A nanobody against a fucosidase C-terminal domain from Pricia antarctica

The chemical problem at this site is how to hold a largely polar surface of loops and strands, whose groups are already well served by water. Our target is the alpha-L-fucosidase C-terminal domain-containing protein of Pricia antarctica. It presents an acidic loop at Glu43 and Asp44, a less polar patch at Pro55 and Leu56, and exposed backbone from Ser57 to Phe60. Every structure and binding outcome here comes from prediction, and none has been measured.

The target sequence is MKFHFKQGESVRYTKKKDSPSIYAVSLERPKGTMVLDHIQPTEDSQIFMLGYDQPLSYQFTEKKGLVIDITEEVLNTVGESYAYAFKIKGYERN

The starting nanobody is QVQLVESGGGLVQPGGSLRLSCAASGSISRINTMGWYRQAPGEQRESVASMSRKGTTEYADSVKGRFTISRDNAKNTVALQMNSLKPEDTAVYYCHAIVYVGYRGIVYWGQGTQVTVSS

Predicted complex (target, then binder):
Amino acid sequence: MKFHFKQGESVRYTKKKDSPSIYAVSLERPKGTMVLDHIQPTEDSQIFMLGYDQPLSYQFTEKKGLVIDITEEVLNTVGESYAYAFKIKGYERN
Amino acid sequence: QVQLVESGGGLVQPGGSLRLSCAASGSISRINTMGWYRQAPGEQRESVASMSRKGTTEYADSVKGRFTISRDNAKNTVALQMNSLKPEDTAVYYCHAIVYVGYRGIVYWGQGTQVTVSS
């Protein structure tokens, strides 16, 4: 069973019931950062953009949400797409 | 600031073994995940093995049963025992760590160590 919800018009979250990972799918290409405001990281979180096999740096504040750093190298490697997916391993819902 | 220092690369014949080691130093309060990536010429850097602070491991399918990751949280070190090496394992191997500070997960990389598997 999947669990999903929205962030505005362009971001959807999906998760299988017992998975430690959640996916956030953006319909818009990120510019330098990706902001997710419905989840926060845990001590052991790893964050990936699908298409780029290396973990990404991030930070969280209550005011800004989860801010994922996305370099030009990452975007060039992922390329252009109609949707951009992020995997967050280890998270808590806000 | 955090530094990762790698060692243990080299040239080995197919079927041989190498052990990579990586130590993290600097102003470190906590290291989350440590692990190893590798990159062959003309390819994207790819995950090889990782271990969380709690000891949960993940391995690339191509190395399962041949490579073993280990970690010493007290010394902030991670090692990769590589057995039954194949020419396809030839790459630069990079240590990585995610350091968690004040809700920041900051990814650090080592400089890389060359592993060459050739007769």
């Amino acid at each position: 069973m999947k669990f999903h919800f929205k962030q505005g018009e362009s971001v959807r979250y999906t998760k299988k019931k017992d998975s430690p990972s959640i996916y956030a799918v953006s319909l818009e290409r990120p510019k330098g950062t990706m902001v997710l405001d419905h989840i926060q990281p845990t001590e052991d979180s790893q964050i990936f953009m699908l298409g780029y096999d290396q973990p990404l740096s991030y930070q969280f504040t209550e005011k800004k949400g989860l801010v994922i750093d996305i370099t030009e190298e990452v975007l060039n490697t992922v390329g252009e797409s109609y949707a951009y997916a992020f995997k967050i391993k280890g998270y808590e819902r806000n | 600031q955090v530094q990762l220092v790698e060692s243990g690369g080299g040239l080995v014949q197919p079927g041989g073994s190498l052990r990579l080691s990586c130590a993290a130093s600097g102003s470190i309060s906590r290291i989350n995940t440590m692990g190893w990536y590798r990159q062959a010429p003309g390819e994207q850097r790819e995950s090889v093995a990782s271990m969380s602070r709690k000891g949960t491991t993940e391995y690339a399918d191509s190395v399962k049963g041949r490579f073993t990751i280990s970690r010493d949280n007290a010394k902030n070190t991670v090692a990769l025992q590589m057995n039954s090496l194949k020419p396809e394992d030839t790459a630069v191997y990079y240590c990585h760590a995610i350091v968690y500070v004040g809700y920041r997960g900051i990814v650090y990389w080592g400089q890389g160590t060359q592993v060459t598997v050739s007769s």

Residues are numbered sequentially along each chain, not by an antibody scheme. At the start, the binder's CDR1 loop meets the acidic loop, while CDR3 runs along the exposed backbone. We compare each design with the best so far, which we call the reference.

1. We begin in CDR3 with tyrosine 103 to phenylalanine, and predicted binding remains comparable. Both residues make the same backbone-to-backbone hydrogen bond with the target's Phe60. That bond needs no help from the side chain, so the tyrosine hydroxyl appears dispensable. The starting design remains the reference.

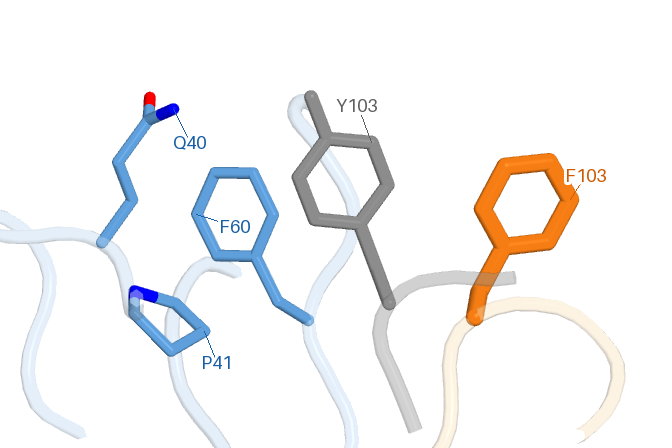
Tyrosine 103 to phenylalanine near the target's Gln40, Pro41 and Phe60, with the old side chain gray, the new one orange and target residues blue. Each close-up shows one of several predicted models, with close polar atoms joined by dashes; the text follows the consensus of the predictions, so the two can differ.

2. Our calculations indicate that valine 107 to isoleucine, also in CDR3, disfavors complex formation. Valine rests against the target's Pro55 and Leu56, and its backbone hydrogen-bonds to Ser57. Isoleucine yields no reliable model of the complex, so we can only suspect that its extra carbon fits poorly here. We keep valine.

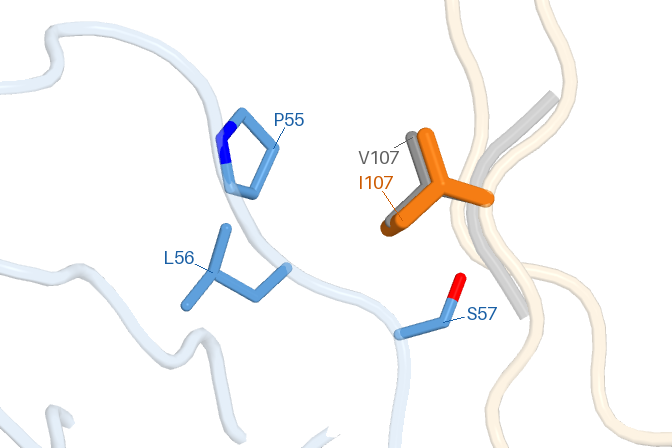
Valine 107 to isoleucine, with the target's Pro55, Leu56 and Ser57.

3. With tyrosine 103 to threonine, the binder is predicted to bind the target more avidly. The backbone bond to the target's Phe60 survives, and threonine adds a hydrogen bond to Gln59 and packing against Thr61. A short polar side chain seems to suit these polar neighbors better than either aromatic ring. This design becomes the reference.

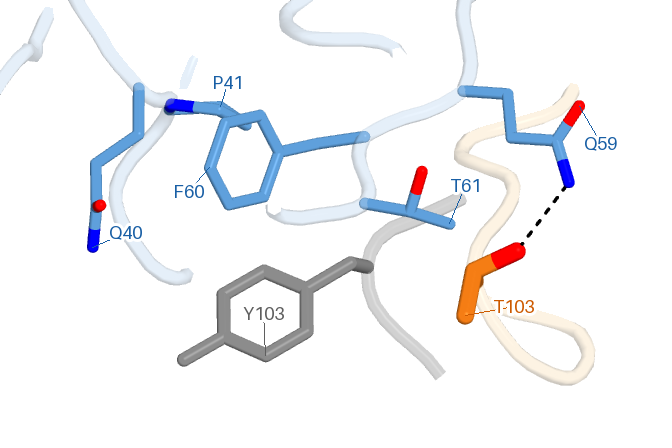
Tyrosine 103 to threonine, with the target's Gln59, Phe60 and Thr61.

4. Under glycine 105 to proline, in CDR3, the modelled interface becomes far weaker. Glycine pairs its backbone with that of the target's Tyr58, whereas the proline design cannot be placed with confidence. Proline lacks an amide hydrogen and restricts the chain, either of which could spoil such pairing. Glycine stays.

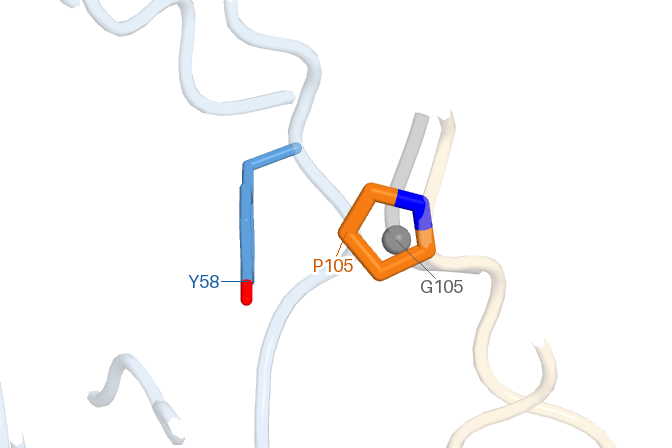
Glycine 105 to proline, with the target's Tyr58.

5. The binder bearing asparagine 32 to serine, in CDR1, is expected to engage the target more tightly than the reference does. Asparagine packs against the target's Glu43 and hydrogen-bonds to its backbone. Serine keeps the bond and gives up the packing, so no added contact explains the gain; perhaps a smaller residue simply fits more easily. We carry serine forward.

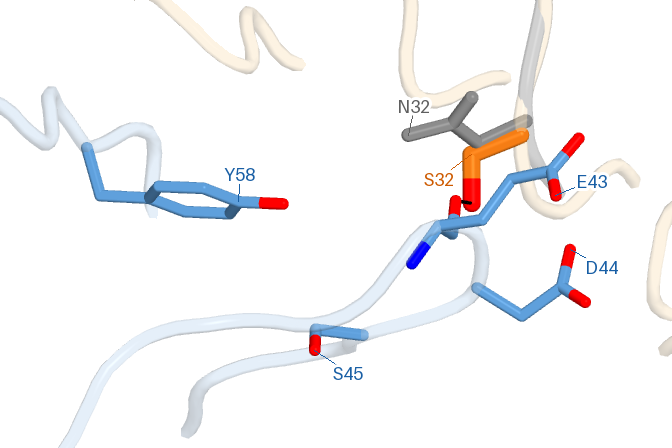
Asparagine 32 to serine, with the target's Glu43, Asp44 and Ser45.

6. Predicted binding deteriorates sharply after arginine 104 to valine in CDR3. In the current reference, this arginine lies against the target's Gln59 and forms a salt bridge with Asp69. The valine design has no dependable bound structure. Valine offers neither the reach nor the charge, and we cannot tell which matters more. Arginine stays.

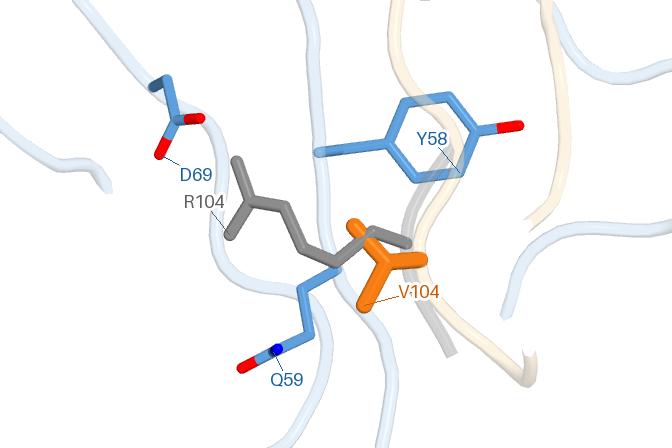
Arginine 104 to valine, with the target's Tyr58, Gln59 and Asp69.

7. The calculations indicate that threonine 33 to isoleucine, in CDR1, favors complex formation. Threonine only grazes the target's Asp44 and Gln46, while isoleucine packs against both. Even polar residues have carbon surfaces to cover, and the closer fit apparently outweighs a lost hydrogen bond between the binder's Arg53 backbone and Asp44. Isoleucine joins the reference.

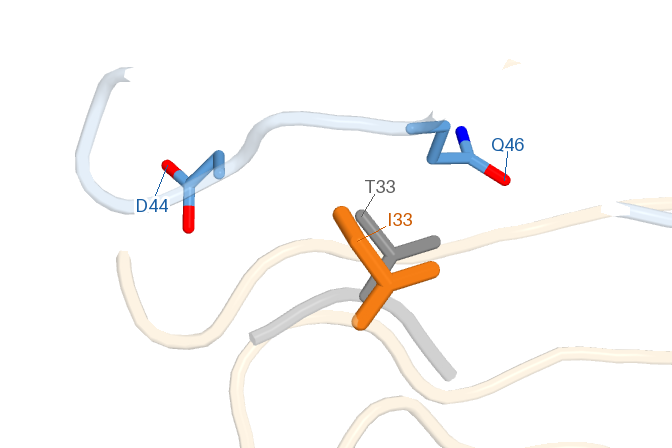
Threonine 33 to isoleucine, with the target's Asp44 and Gln46.

8. With serine 32 to arginine, the binder is expected to bind far less avidly. Serine by now hydrogen-bonds to the target's Asp44 as well as the Glu43 backbone. Arginine trades both bonds for packing and a salt bridge with Glu43, and the binder's Tyr100 also loses its bond to that backbone. The charge is complementary, but the bulk probably disturbs the fit. We retain serine.

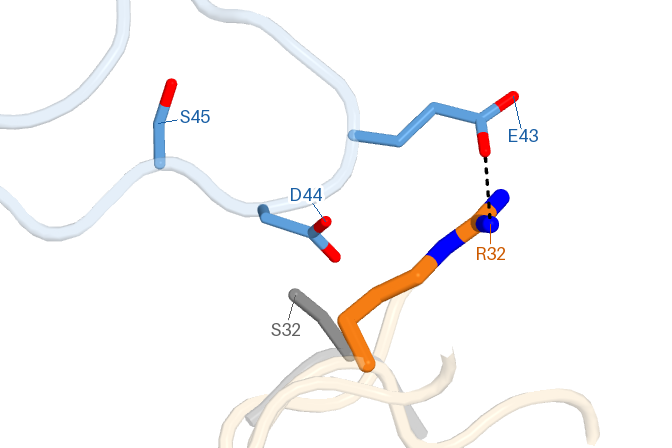
Serine 32 to arginine, with the target's Glu43, Asp44 and Ser45.

9. Under valine 107 to phenylalanine, the predicted interface becomes much weaker. The bond to the target's Ser57 persists, but packing shifts from Pro55 and Leu56 to Gln54 and Pro55. Farther along CDR3, Tyr100 loses its bonds to the target's Thr42 and Glu43 backbone, and Thr103 loses its pairing with Phe60. This suggests that the ring displaces the loop. Valine remains.

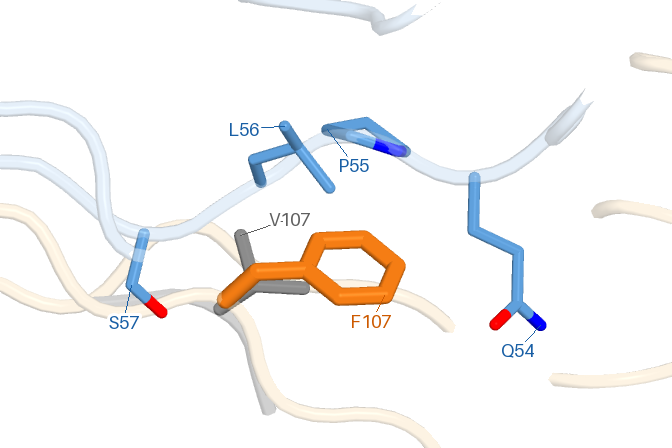
Valine 107 to phenylalanine, with the target's Gln54, Pro55, Leu56 and Ser57.

10. The binder bearing arginine 53 to lysine, in CDR2, is predicted to engage the target about as tightly as the reference does. Arginine merely brushes the target's Glu43 and Asp44, and lysine brushes only Asp44, so the position looks peripheral. The binder's Ser32 and Tyr100 lose their bonds to the acidic loop's backbone, and the contacts do not explain why that costs so little. The reference stands.

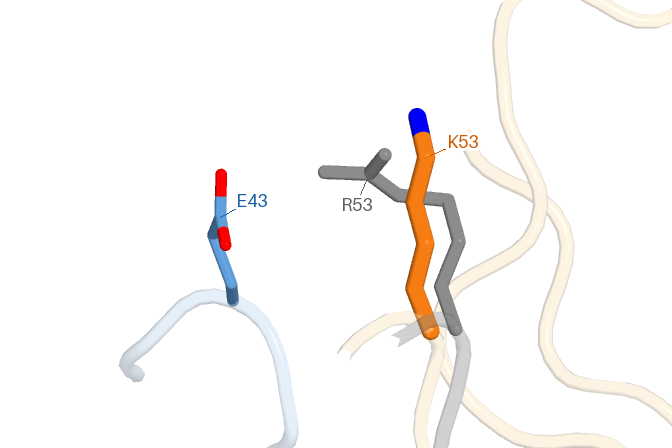
Arginine 53 to lysine, with the target's Glu43.

11. Computed binding remains comparable after serine 32 to glycine. Serine's bonds to the target's Glu43 and Asp44 give way to glancing contact. Elsewhere in the binder, Arg53 regains its backbone bond to Asp44 and Arg104 loses a bond to Gln59. Taken with asparagine and arginine, this suggests that smallness matters more at position 32 than hydrogen bonding. Serine stays.

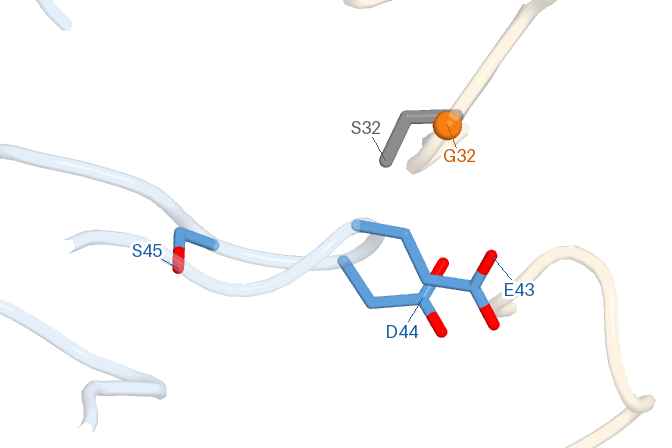
Serine 32 to glycine, with the target's Glu43, Asp44 and Ser45.

12. We return to glycine 105 to proline, now on the current reference, and the calculations indicate that it strongly disfavors complex formation. Glycine's backbone pairing with the target's Tyr58 again gives way to a complex that cannot be modelled reliably. The CDR1 replacements adopted in between do not rescue proline, so we keep glycine.

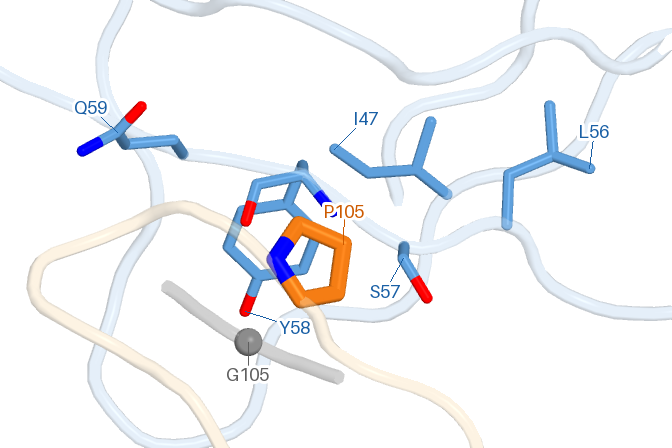
Glycine 105 to proline, laid onto the earlier design's pose beside the target's Ser57, Tyr58 and Gln59.

13. With tyrosine 100 to arginine, in CDR3, the models suggest more avid binding. Both residues hydrogen-bond to the backbone of the target's Thr42 and Glu43. Tyrosine also packs against Glu43 and both packs and bonds with Tyr58; arginine instead forms a salt bridge with Glu43.

Other contacts shift too. The binder's Arg30 gains a salt bridge to Glu43, and its framework Gln44 bonds to the target's Gly51 and Asp53 backbone, while Ser32 and Arg104 lose bonds to Glu43 and Gln59, respectively. We therefore cannot credit any single contact. This design becomes the reference.

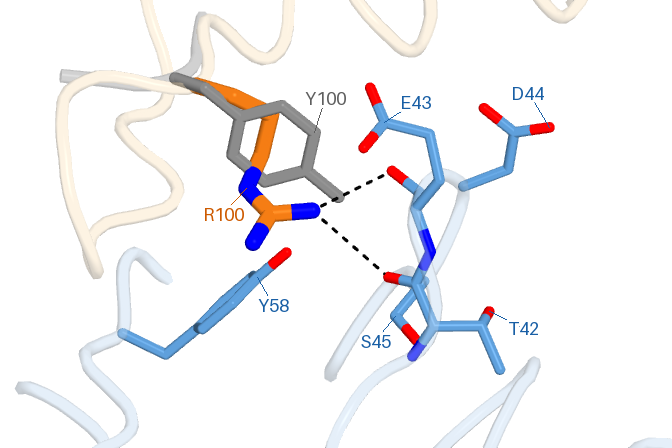
Tyrosine 100 to arginine, with the target's Thr42, Glu43 and Tyr58.

14. Under arginine 100 to leucine, the modelled interface becomes neither stronger nor weaker. Leucine only packs against the target's Glu43, giving up the salt bridge and the hydrogen bonds. The binder's framework Tyr37 may compensate by bonding to the target's Asp53 backbone and packing against Gln54. Positive charge appears optional at position 100, though arginine stays.

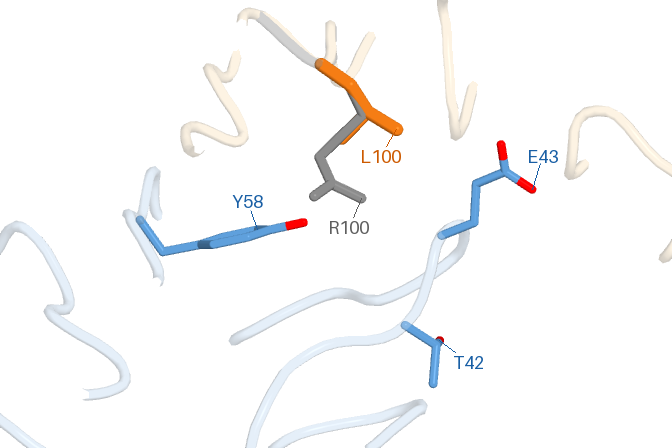
Arginine 100 to leucine, with the target's Thr42, Glu43 and Tyr58.

15. The binder bearing valine 107 to glutamine is expected to hold the target about as tightly as the reference does. Glutamine preserves valine's contacts, adding packing against the target's Ser57 and a hydrogen bond to the Leu56 backbone. Elsewhere, the binder's Ser32 and Arg45 gain contacts while Ile33 and Gln44 lose some. A flexible, polar-tipped chain may adapt where the added hydrocarbon of isoleucine or phenylalanine cannot. We keep valine.

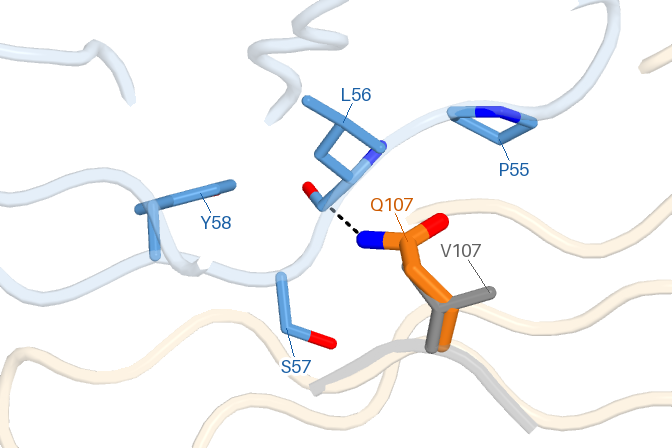
Valine 107 to glutamine, with the target's Pro55, Leu56 and Ser57.

16. Predicted binding remains comparable after arginine 100 to lysine. Lysine keeps the bonds to the target's Thr42 and Glu43 backbone and exchanges the salt bridge for a hydrogen bond to Tyr58. Since both lysine and leucine match arginine, the gain over tyrosine may owe more to shedding the rigid ring than to ion pairing. The reference is unchanged.

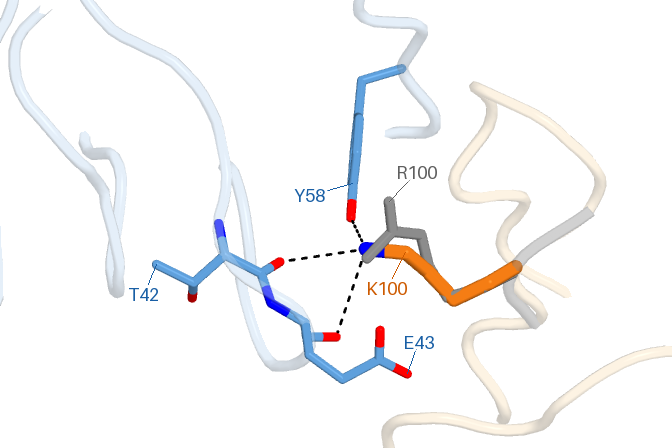
Arginine 100 to lysine, with the target's Thr42, Glu43 and Tyr58.

17. Our calculations indicate that glycine 105 to isoleucine disfavors complex formation. Isoleucine retains the backbone pairing with the target's Tyr58 and even packs against that residue. However, the binder's Arg100 loses its Thr42 bond and Glu43 salt bridge, and Ser52 comes away from Asp44. With proline also unfavorable, we infer that the loop needs glycine's small size or backbone freedom. Glycine remains.

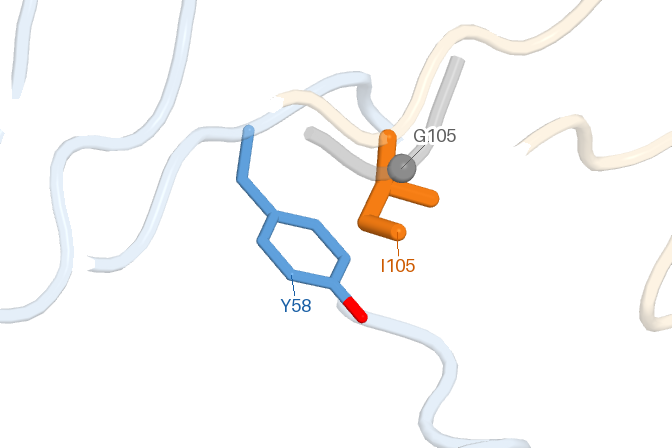
Glycine 105 to isoleucine, with the target's Tyr58.

18. With arginine 30 to methionine, in CDR1, the binder is predicted to bind much as before. Methionine packs against the target's Glu43 as arginine does, but the salt bridges from both position 30 and Arg100 disappear. Ion pairs with this glutamate may add little, perhaps because forming them means giving up water. Arginine stays.

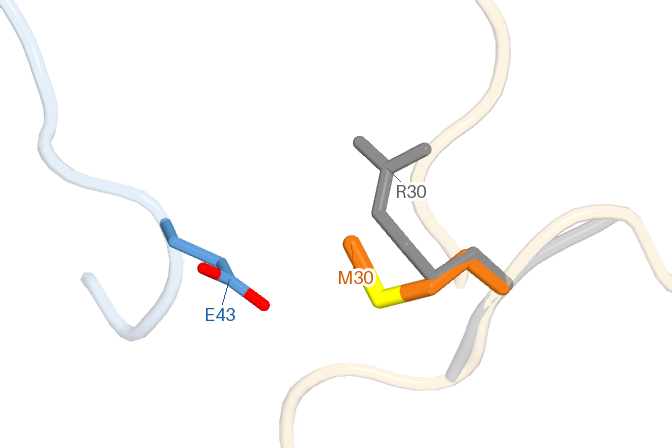
Arginine 30 to methionine, with the target's Glu43.

The best design overall is thus design 13, which carries tyrosine 103 to threonine, asparagine 32 to serine, threonine 33 to isoleucine and tyrosine 100 to arginine. Its interface is modelled with confidence, and its predicted binding is far better than that of the start.

Its sequence is QVQLVESGGGLVQPGGSLRLSCAASGSISRISIMGWYRQAPGEQRESVASMSRKGTTEYADSVKGRFTISRDNAKNTVALQMNSLKPEDTAVYYCHAIVRVGTRGIVYWGQGTQVTVSS

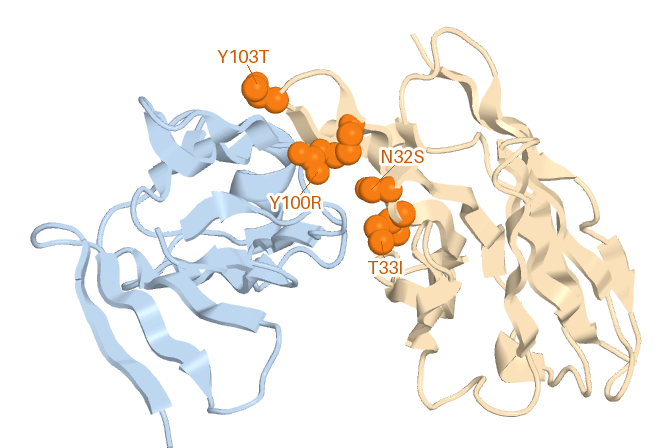
The whole final complex, with the target pale blue, the binder pale orange and the side chains that differ from the start as orange spheres.

So what does this target want? Above all, the predictions favor a CDR3 that lies undisturbed along its exposed backbone, with binder positions 103, 105 and 107 bonding to the target's Phe60, Tyr58 and Ser57. They favor threonine over an aromatic ring at 103, arginine reaching the target's Asp69 from 104, glycine at 105, and valine or glutamine at 107.

At the acidic loop, they favor fit over charge: serine or glycine at binder position 32, isoleucine at 33, and arginine, lysine or leucine at 100, with arginine or methionine at 30. The binder's Tyr37, Gln44, Arg45, Ser52, Glu58, Ile98 and Trp109 supply further contacts, but their side-chain preferences are untested.

The replacements to avoid, on these predictions, are arginine at 32, valine at 104, proline or isoleucine at 105, and isoleucine or phenylalanine at 107. A new salt bridge or packing contact seems a poor bargain when it unsettles the rest of the interface.